Fitting a helical minibinder to a bacterial transcription initiation protein

This site on a bacterial transcription initiation protein poses a problem of mixed chemistry. Its helices put methionine and valine beside glutamates and a histidine, while its strands carry both aromatic rings and glycines. A binder has to cover the greasy parts without stranding polar groups that give up their water.

The target sequence: MTKYLISFPSAAMQVPANEMEAVSEDSHAAIRQAKEAGVYVFGGGIDESVPPVLVSADGTTAQGGYPWAPPINGGFAVFEVPTREEAIAWAARLARACRCDQELRVFGFDPES

The starting minibinder, 78 residues long: DAEKLLNRYARIMIFVPMGGGDFDNEELKKEKKKLRKVFKEFLKLYLNGEVTEESEKKFEEVLDEFQKKMREAREEER

The predicted pose of the binder on its target:
Amino acid sequence: MTKYLISFPSAAMQVPANEMEAVSEDSHAAIRQAKEAGVYVFGGGIDESVPPVLVSADGTTAQGGYPWAPPINGGFAVFEVPTREEAIAWAARLARACRCDQELRVFGFDPES
Amino acid sequence: DAEKLLNRYARIMIFVPMGGGDFDNEELKKEKKKLRKVFKEFLKLYLNGEVTEESEKKFEEVLDEFQKKMREAREEER
């Protein structure tokens, strides 16, 4: 079993206002199906109403993320499946449900996790 | 800023399903239905070009309240 990150940035989602309810329903159904199949680990949307901070080792914070890195936003889900082919199939289901392409990344294996 | 409010709604109602957490909370389900109702009212105005400052304020207040309750529900599950 391998963990995969399936995600899309906020700007990739360009849903007309009159289609938002259908996309919401389809997205809920896709995640529900993933939970029922036992492959959903966790996920969510980045809450952009809470700005990011950089946290130092002593616990102090600075406003914002790394200025040279692209911002992290959008929707994210972690799936655990046996094969990359299955991960691609789930990503395609999410792409259809969300009406936007999904980025698929693989987490490195770490036996201590 | 009707389009910004609609984008906020989409982020809540489409991105949050990726998280799945609010599906298990009956109070959030009730609040989500309230948000959908206000959205449908706002959508009618938006599609007819009849959005007012008052209608934007009402939609924004319900969006703000839902996000607040979602944050509170996450804190209660610690």

All structures here are predictions, and every effect on binding is computed from them rather than measured.

The binder's first helix lies across the site, with support from the second and third. Each mutant is made from the incumbent, meaning the best design so far, and compared with it.

The first mutant combines R36I and R74Q. Binder R36, in the second helix, packs against target E21 and forms a salt bridge with it, while R74, in the third, pairs with target D47. This binder is predicted to underperform the incumbent. I36 only grazes E21, and Q74 finds no steady partner. Losing the charge pairs probably hurts, though the blame cannot be divided between them.

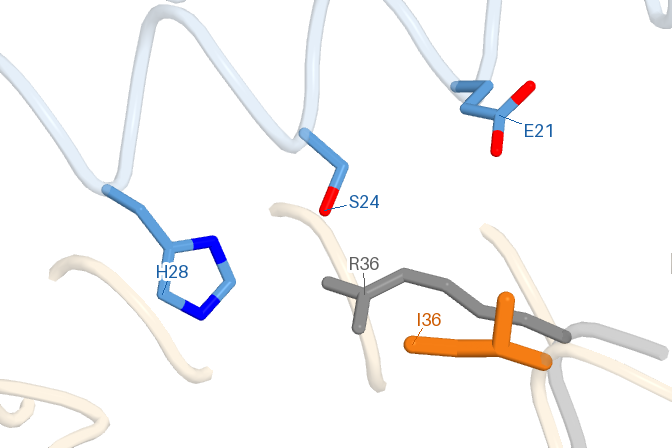
R36I near target E21, S24 and H28, with the old side chain gray, the new one orange and target residues blue. These views use one predicted model apiece and draw its polar contacts as dashes; a bond that most other predictions lack is treated as absent in the text.

Next is M18L, late in the first helix, where methionine lies against target F8, G44, G75, F76 and A77. The variant is likely to bind about as well as the incumbent, so the starting design stays. Leucine trades target F76 and A77 for I31 and keeps the backbone hydrogen bond to target Y40, apparently an even exchange of nonpolar surface.

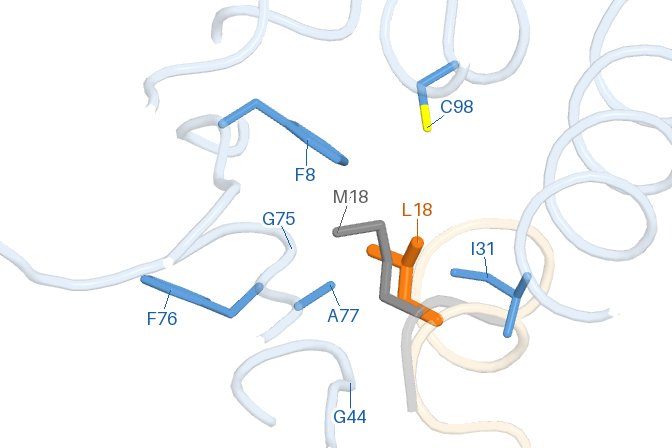
M18L among target F8, I31, G44, G75, F76 and A77.

A10L and I14V come together in the first helix. Binder A10 touches target M20, and I14 touches target M13, V23 and S24. After these substitutions, the binder is predicted to gain affinity over the incumbent. L10 reaches target M13, V15, M20 and V23, while V14 rests on target M13 and S27. Leucine plausibly fills a hydrophobic patch that alanine is too short to cover, although neither substitution is tested alone. Both are carried forward.

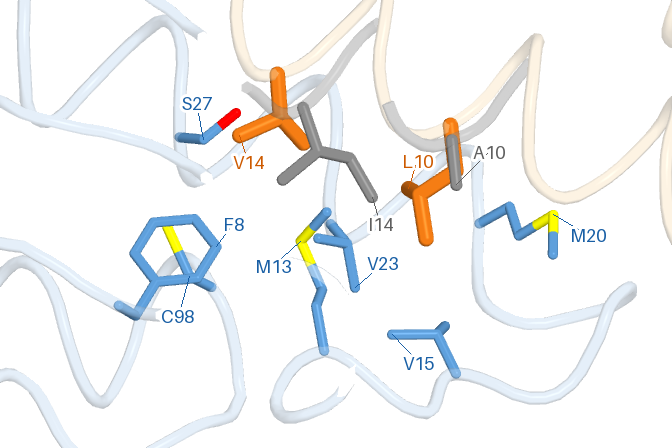
A10L and I14V with target M13, V15, M20, V23 and S27.

The next mutant pairs L10V, on that patch, with G19K at the end of the first helix, where glycine brushes target Y40, G43 and G44. For predicted binding, the pair is strongly detrimental. V10 retains only target M20, K19 skims target K35, and the binder shifts, with its F15 leaving target G45 and G74. The shorter valine may underfill the patch, or lysine may fit poorly beside the strand, or both.

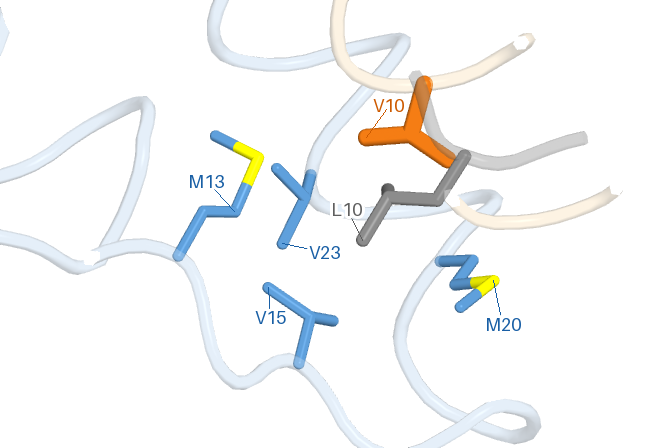
L10V with target M13, V15, M20 and V23.

M18L is now tried alongside L10 and V14. Here the methionine contacts target I31, G44, G75, F76 and A77. The binder carrying leucine is predicted to match the incumbent, and methionine stays. Contact with F76 and A77 again disappears, while a backbone hydrogen bond moves from target G43 to G44. Leucine seems to preserve enough of the fit against the strands.

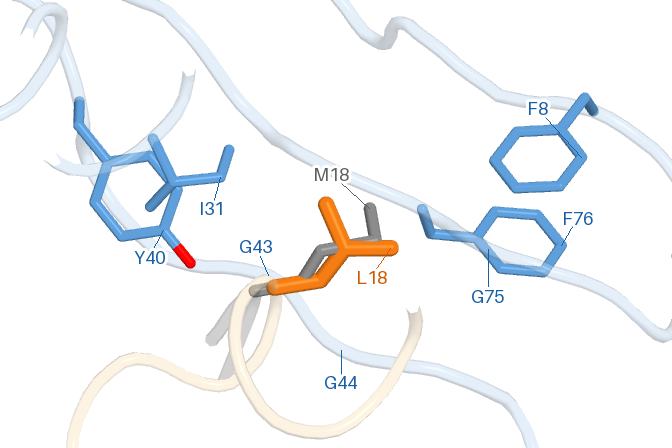
M18L beside target F8, I31, Y40, G43, G44, G75 and F76.

P17A changes a first-helix proline that rests against target H28. This variant is expected to bind far more avidly than the incumbent, and it takes over. Alanine touches target S27 as well as H28. Nearby, binder V14 reaches target F8, and the backbones of binder G19 and G20 gain hydrogen bonds to target Y40 and K35, respectively. Proline lacks an amide hydrogen and constrains the backbone, so replacing it probably lets this end of the helix settle against the target.

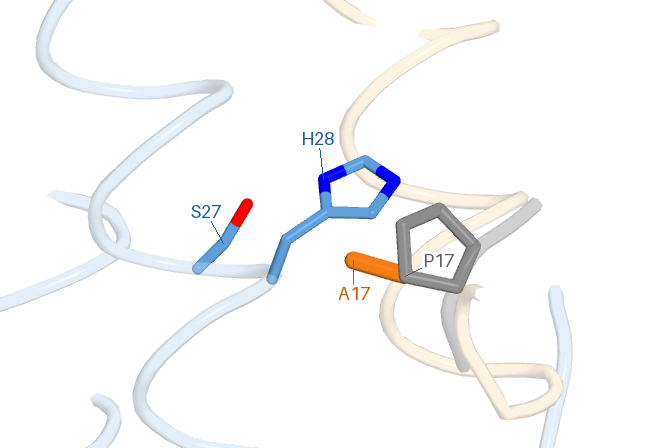
P17A next to target S27 and H28.

R11S and A17L follow, both in the first helix. Binder R11 leans on target S10, and A17 on target S27 and H28. The modelled result is a large loss of affinity relative to the incumbent. S11 makes no lasting contact, L17 keeps only H28, and binder K32 loses its hydrogen bond to that histidine. Leucine may be too bulky for such a close approach, but removing the arginine could also contribute.

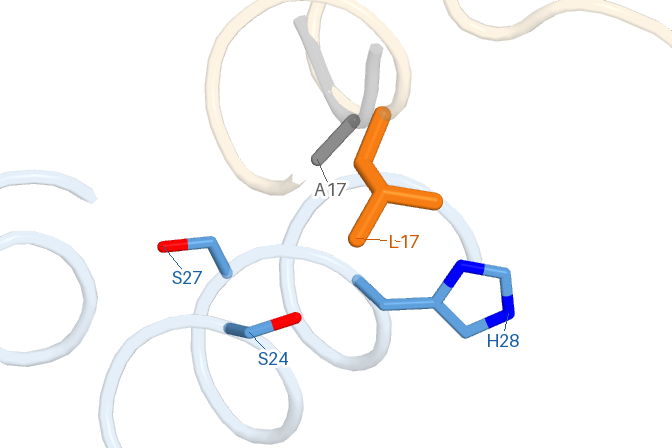
A17L with target S24, S27 and H28.

Another mutant joins M18L to G19A. In the incumbent, M18 covers target F8, G44, G75, F76 and A77, and both binder residues hydrogen bond to target Y40 through their backbones. The combination is computed to be highly detrimental to binding. Neither new residue holds a steady target contact, and the salt bridge from binder R74 to target D47 goes too. The end of the first helix appears to have come away from the strands.

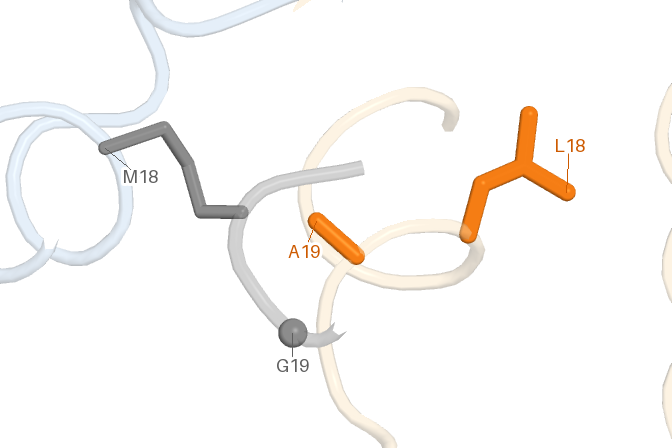
M18L and G19A, with the old binder laid onto the new pose and no target residue close enough to draw.

G19A is then made alone, replacing the glycine whose backbone bonds to target Y40. This binder is predicted to perform on a par with the incumbent and is not kept. Alanine preserves the hydrogen bond, so a methyl group seems to fit. Since M18L alone is also neutral in earlier backgrounds, the double mutant's loss suggests that two tolerable changes can interfere when they are neighbours.

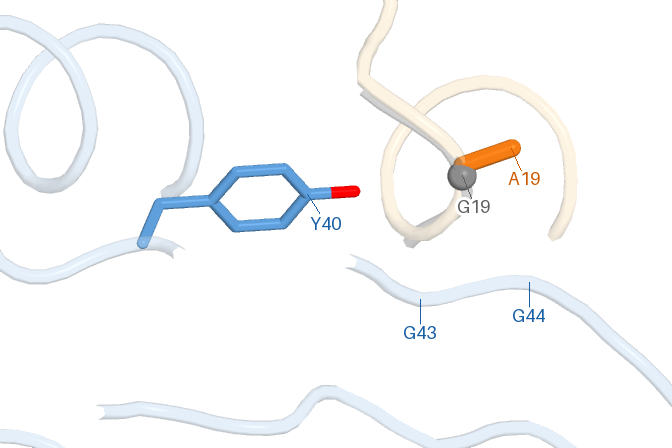
G19A beside target Y40, G43 and G44.

M18L next comes with K32Y. Binder M18 sits on the target's strands, and K32, in the second helix, hydrogen bonds to target H28. The variant is likely to bind about as tightly as the incumbent, which stays. L18 contacts target F8, I31, G44, G75 and F76, and tyrosine takes over the bond to H28. With glycine beside it, leucine again looks acceptable.

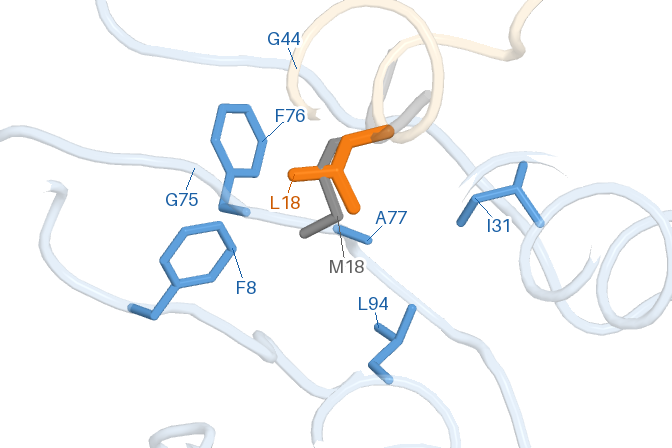
M18L surrounded by target F8, I31, G44, G75, F76 and A77.

K40R alters a second-helix lysine that lies against target E21. Predicted affinity remains level with the incumbent's, so lysine is retained. Arginine does form a salt bridge with E21, but the cost of taking water away from the charges may cancel the attraction.

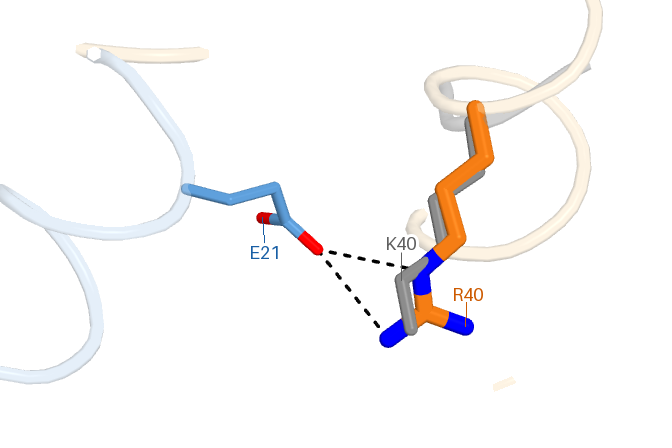
K40R and target E21.

K32Y by itself replaces the lysine bonded to target H28. As far as modelled binding goes, the substitution is neutral, and it is not adopted. Tyrosine also hydrogen bonds to the histidine, which suggests that this contact does not need a positive charge.

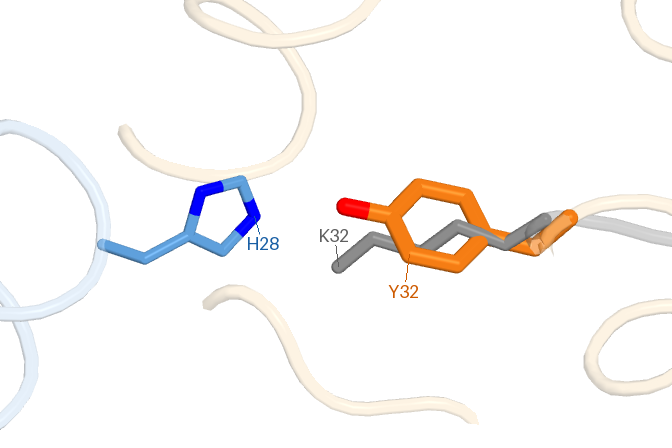
K32Y and target H28.

L6D is then combined with K40R. Binder L6, early in the first helix, touches target M20, while K40 touches target E21. This binder is predicted to fall far short of the incumbent. It cannot be placed reliably on the target, so there are no new contacts to interpret. Because K40R alone is neutral, suspicion falls on the aspartate, which would put a charge against a nonpolar methionine.

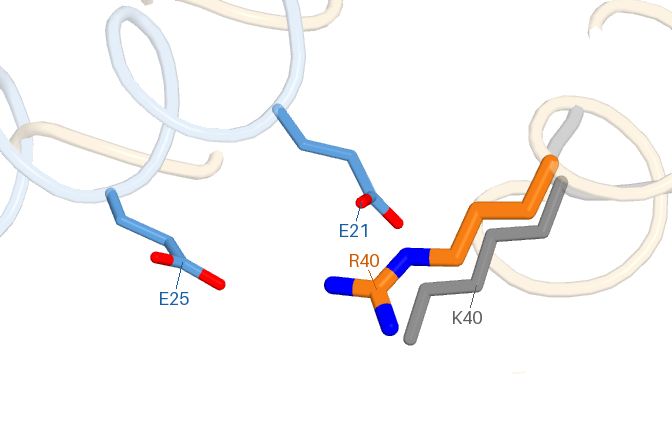
K40R near target E21 and E25, with the variant laid onto the earlier design's pose.

G19P returns to the binder glycine that hydrogen bonds to target Y40. The variant is expected to bind much less avidly than the incumbent. The proline backbone bonds to target K35 instead, while binder M18 loses its backbone bond to target G44 and binder G20 loses its bond to Y40. As alanine alone is tolerated here, proline's rigid ring and missing amide hydrogen are the likely trouble.

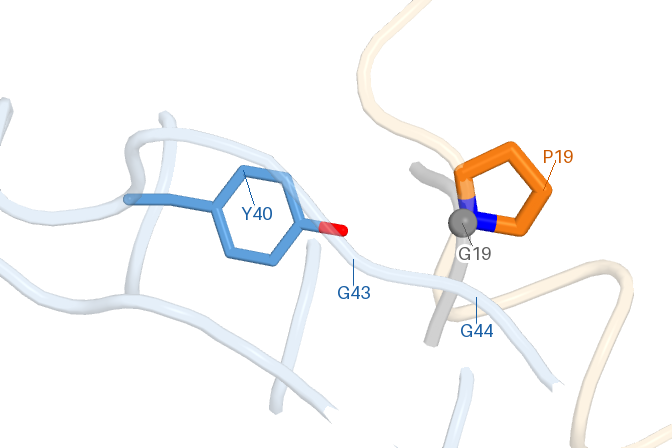
G19P beside target Y40, G43 and G44.

L6F puts an aromatic ring where the binder's leucine meets target M20. The prediction is parity in affinity with the incumbent, and leucine stays. Phenylalanine touches target A17 as well as M20, but binder Y46 loses its own contact with that alanine. Set against the aspartate result, this suggests that nonpolar character matters more here than exact shape.

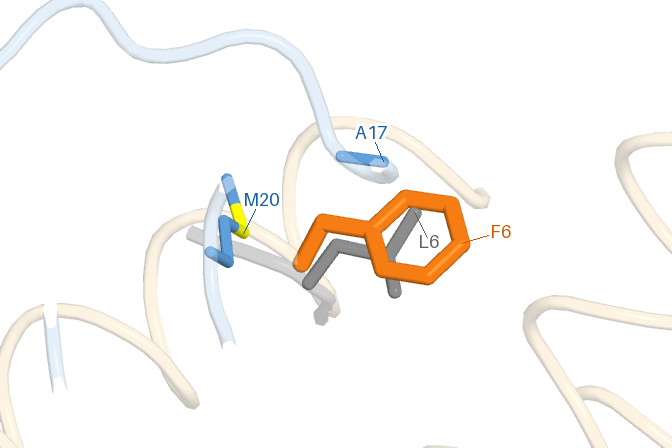
L6F with target A17 and M20.

L10K replaces the leucine lying among target M13, V15, M20 and V23. Its predicted effect on binding is severely detrimental. Lysine still touches both methionines and hydrogen bonds to the backbone of target M13, but it loses both valines. That bond probably cannot repay the lost packing and the cost of bringing a charge into a greasy patch.

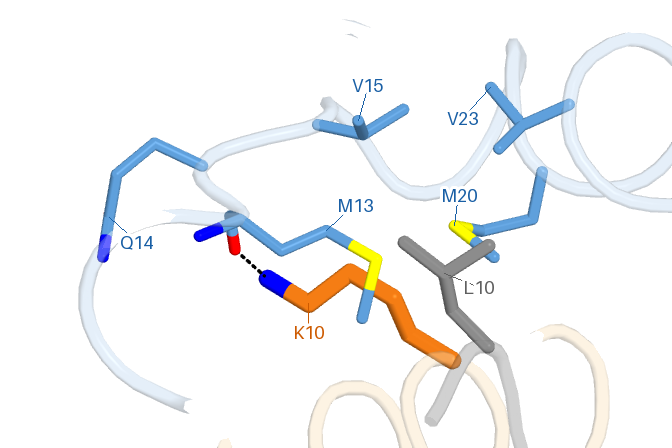
L10K among target M13, Q14, V15, M20 and V23.

The best design overall carries A10L, I14V and P17A. It is predicted to bind far better than the start, with a confidently modelled interface.

Its sequence: DAEKLLNRYLRIMVFVAMGGGDFDNEELKKEKKKLRKVFKEFLKLYLNGEVTEESEKKFEEVLDEFQKKMREAREEER

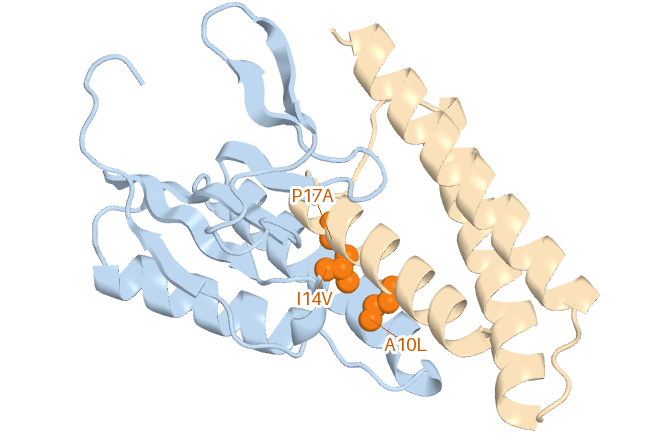
The final complex, with the target pale blue, the binder pale orange and the A10L, I14V and P17A side chains as orange spheres.

The predictions favor a binder whose first helix lays nonpolar side chains across the site. That means leucine at binder position 10 for the patch of target M13, V15, M20 and V23, and leucine or phenylalanine at 6. Binder V14, F15 and M18 gather around target F8, and leucine can serve at 18 when 19 is glycine. Alanine is favored at 17, against target S27 and H28, with a small residue at 19 preserving the backbone bond to target Y40.

Among the polar contacts, the predictions accept lysine or tyrosine at binder position 32 and either lysine or arginine at 40. They favor keeping the arginines at 36 and 74, which in the final design pair with target E25 and D47. They disfavor lysine at 10, proline at 17 or 19, and M18L together with G19A. On the less direct evidence of double mutants, they also argue against aspartate at 6, valine at 10, leucine at 17 and lysine at 19.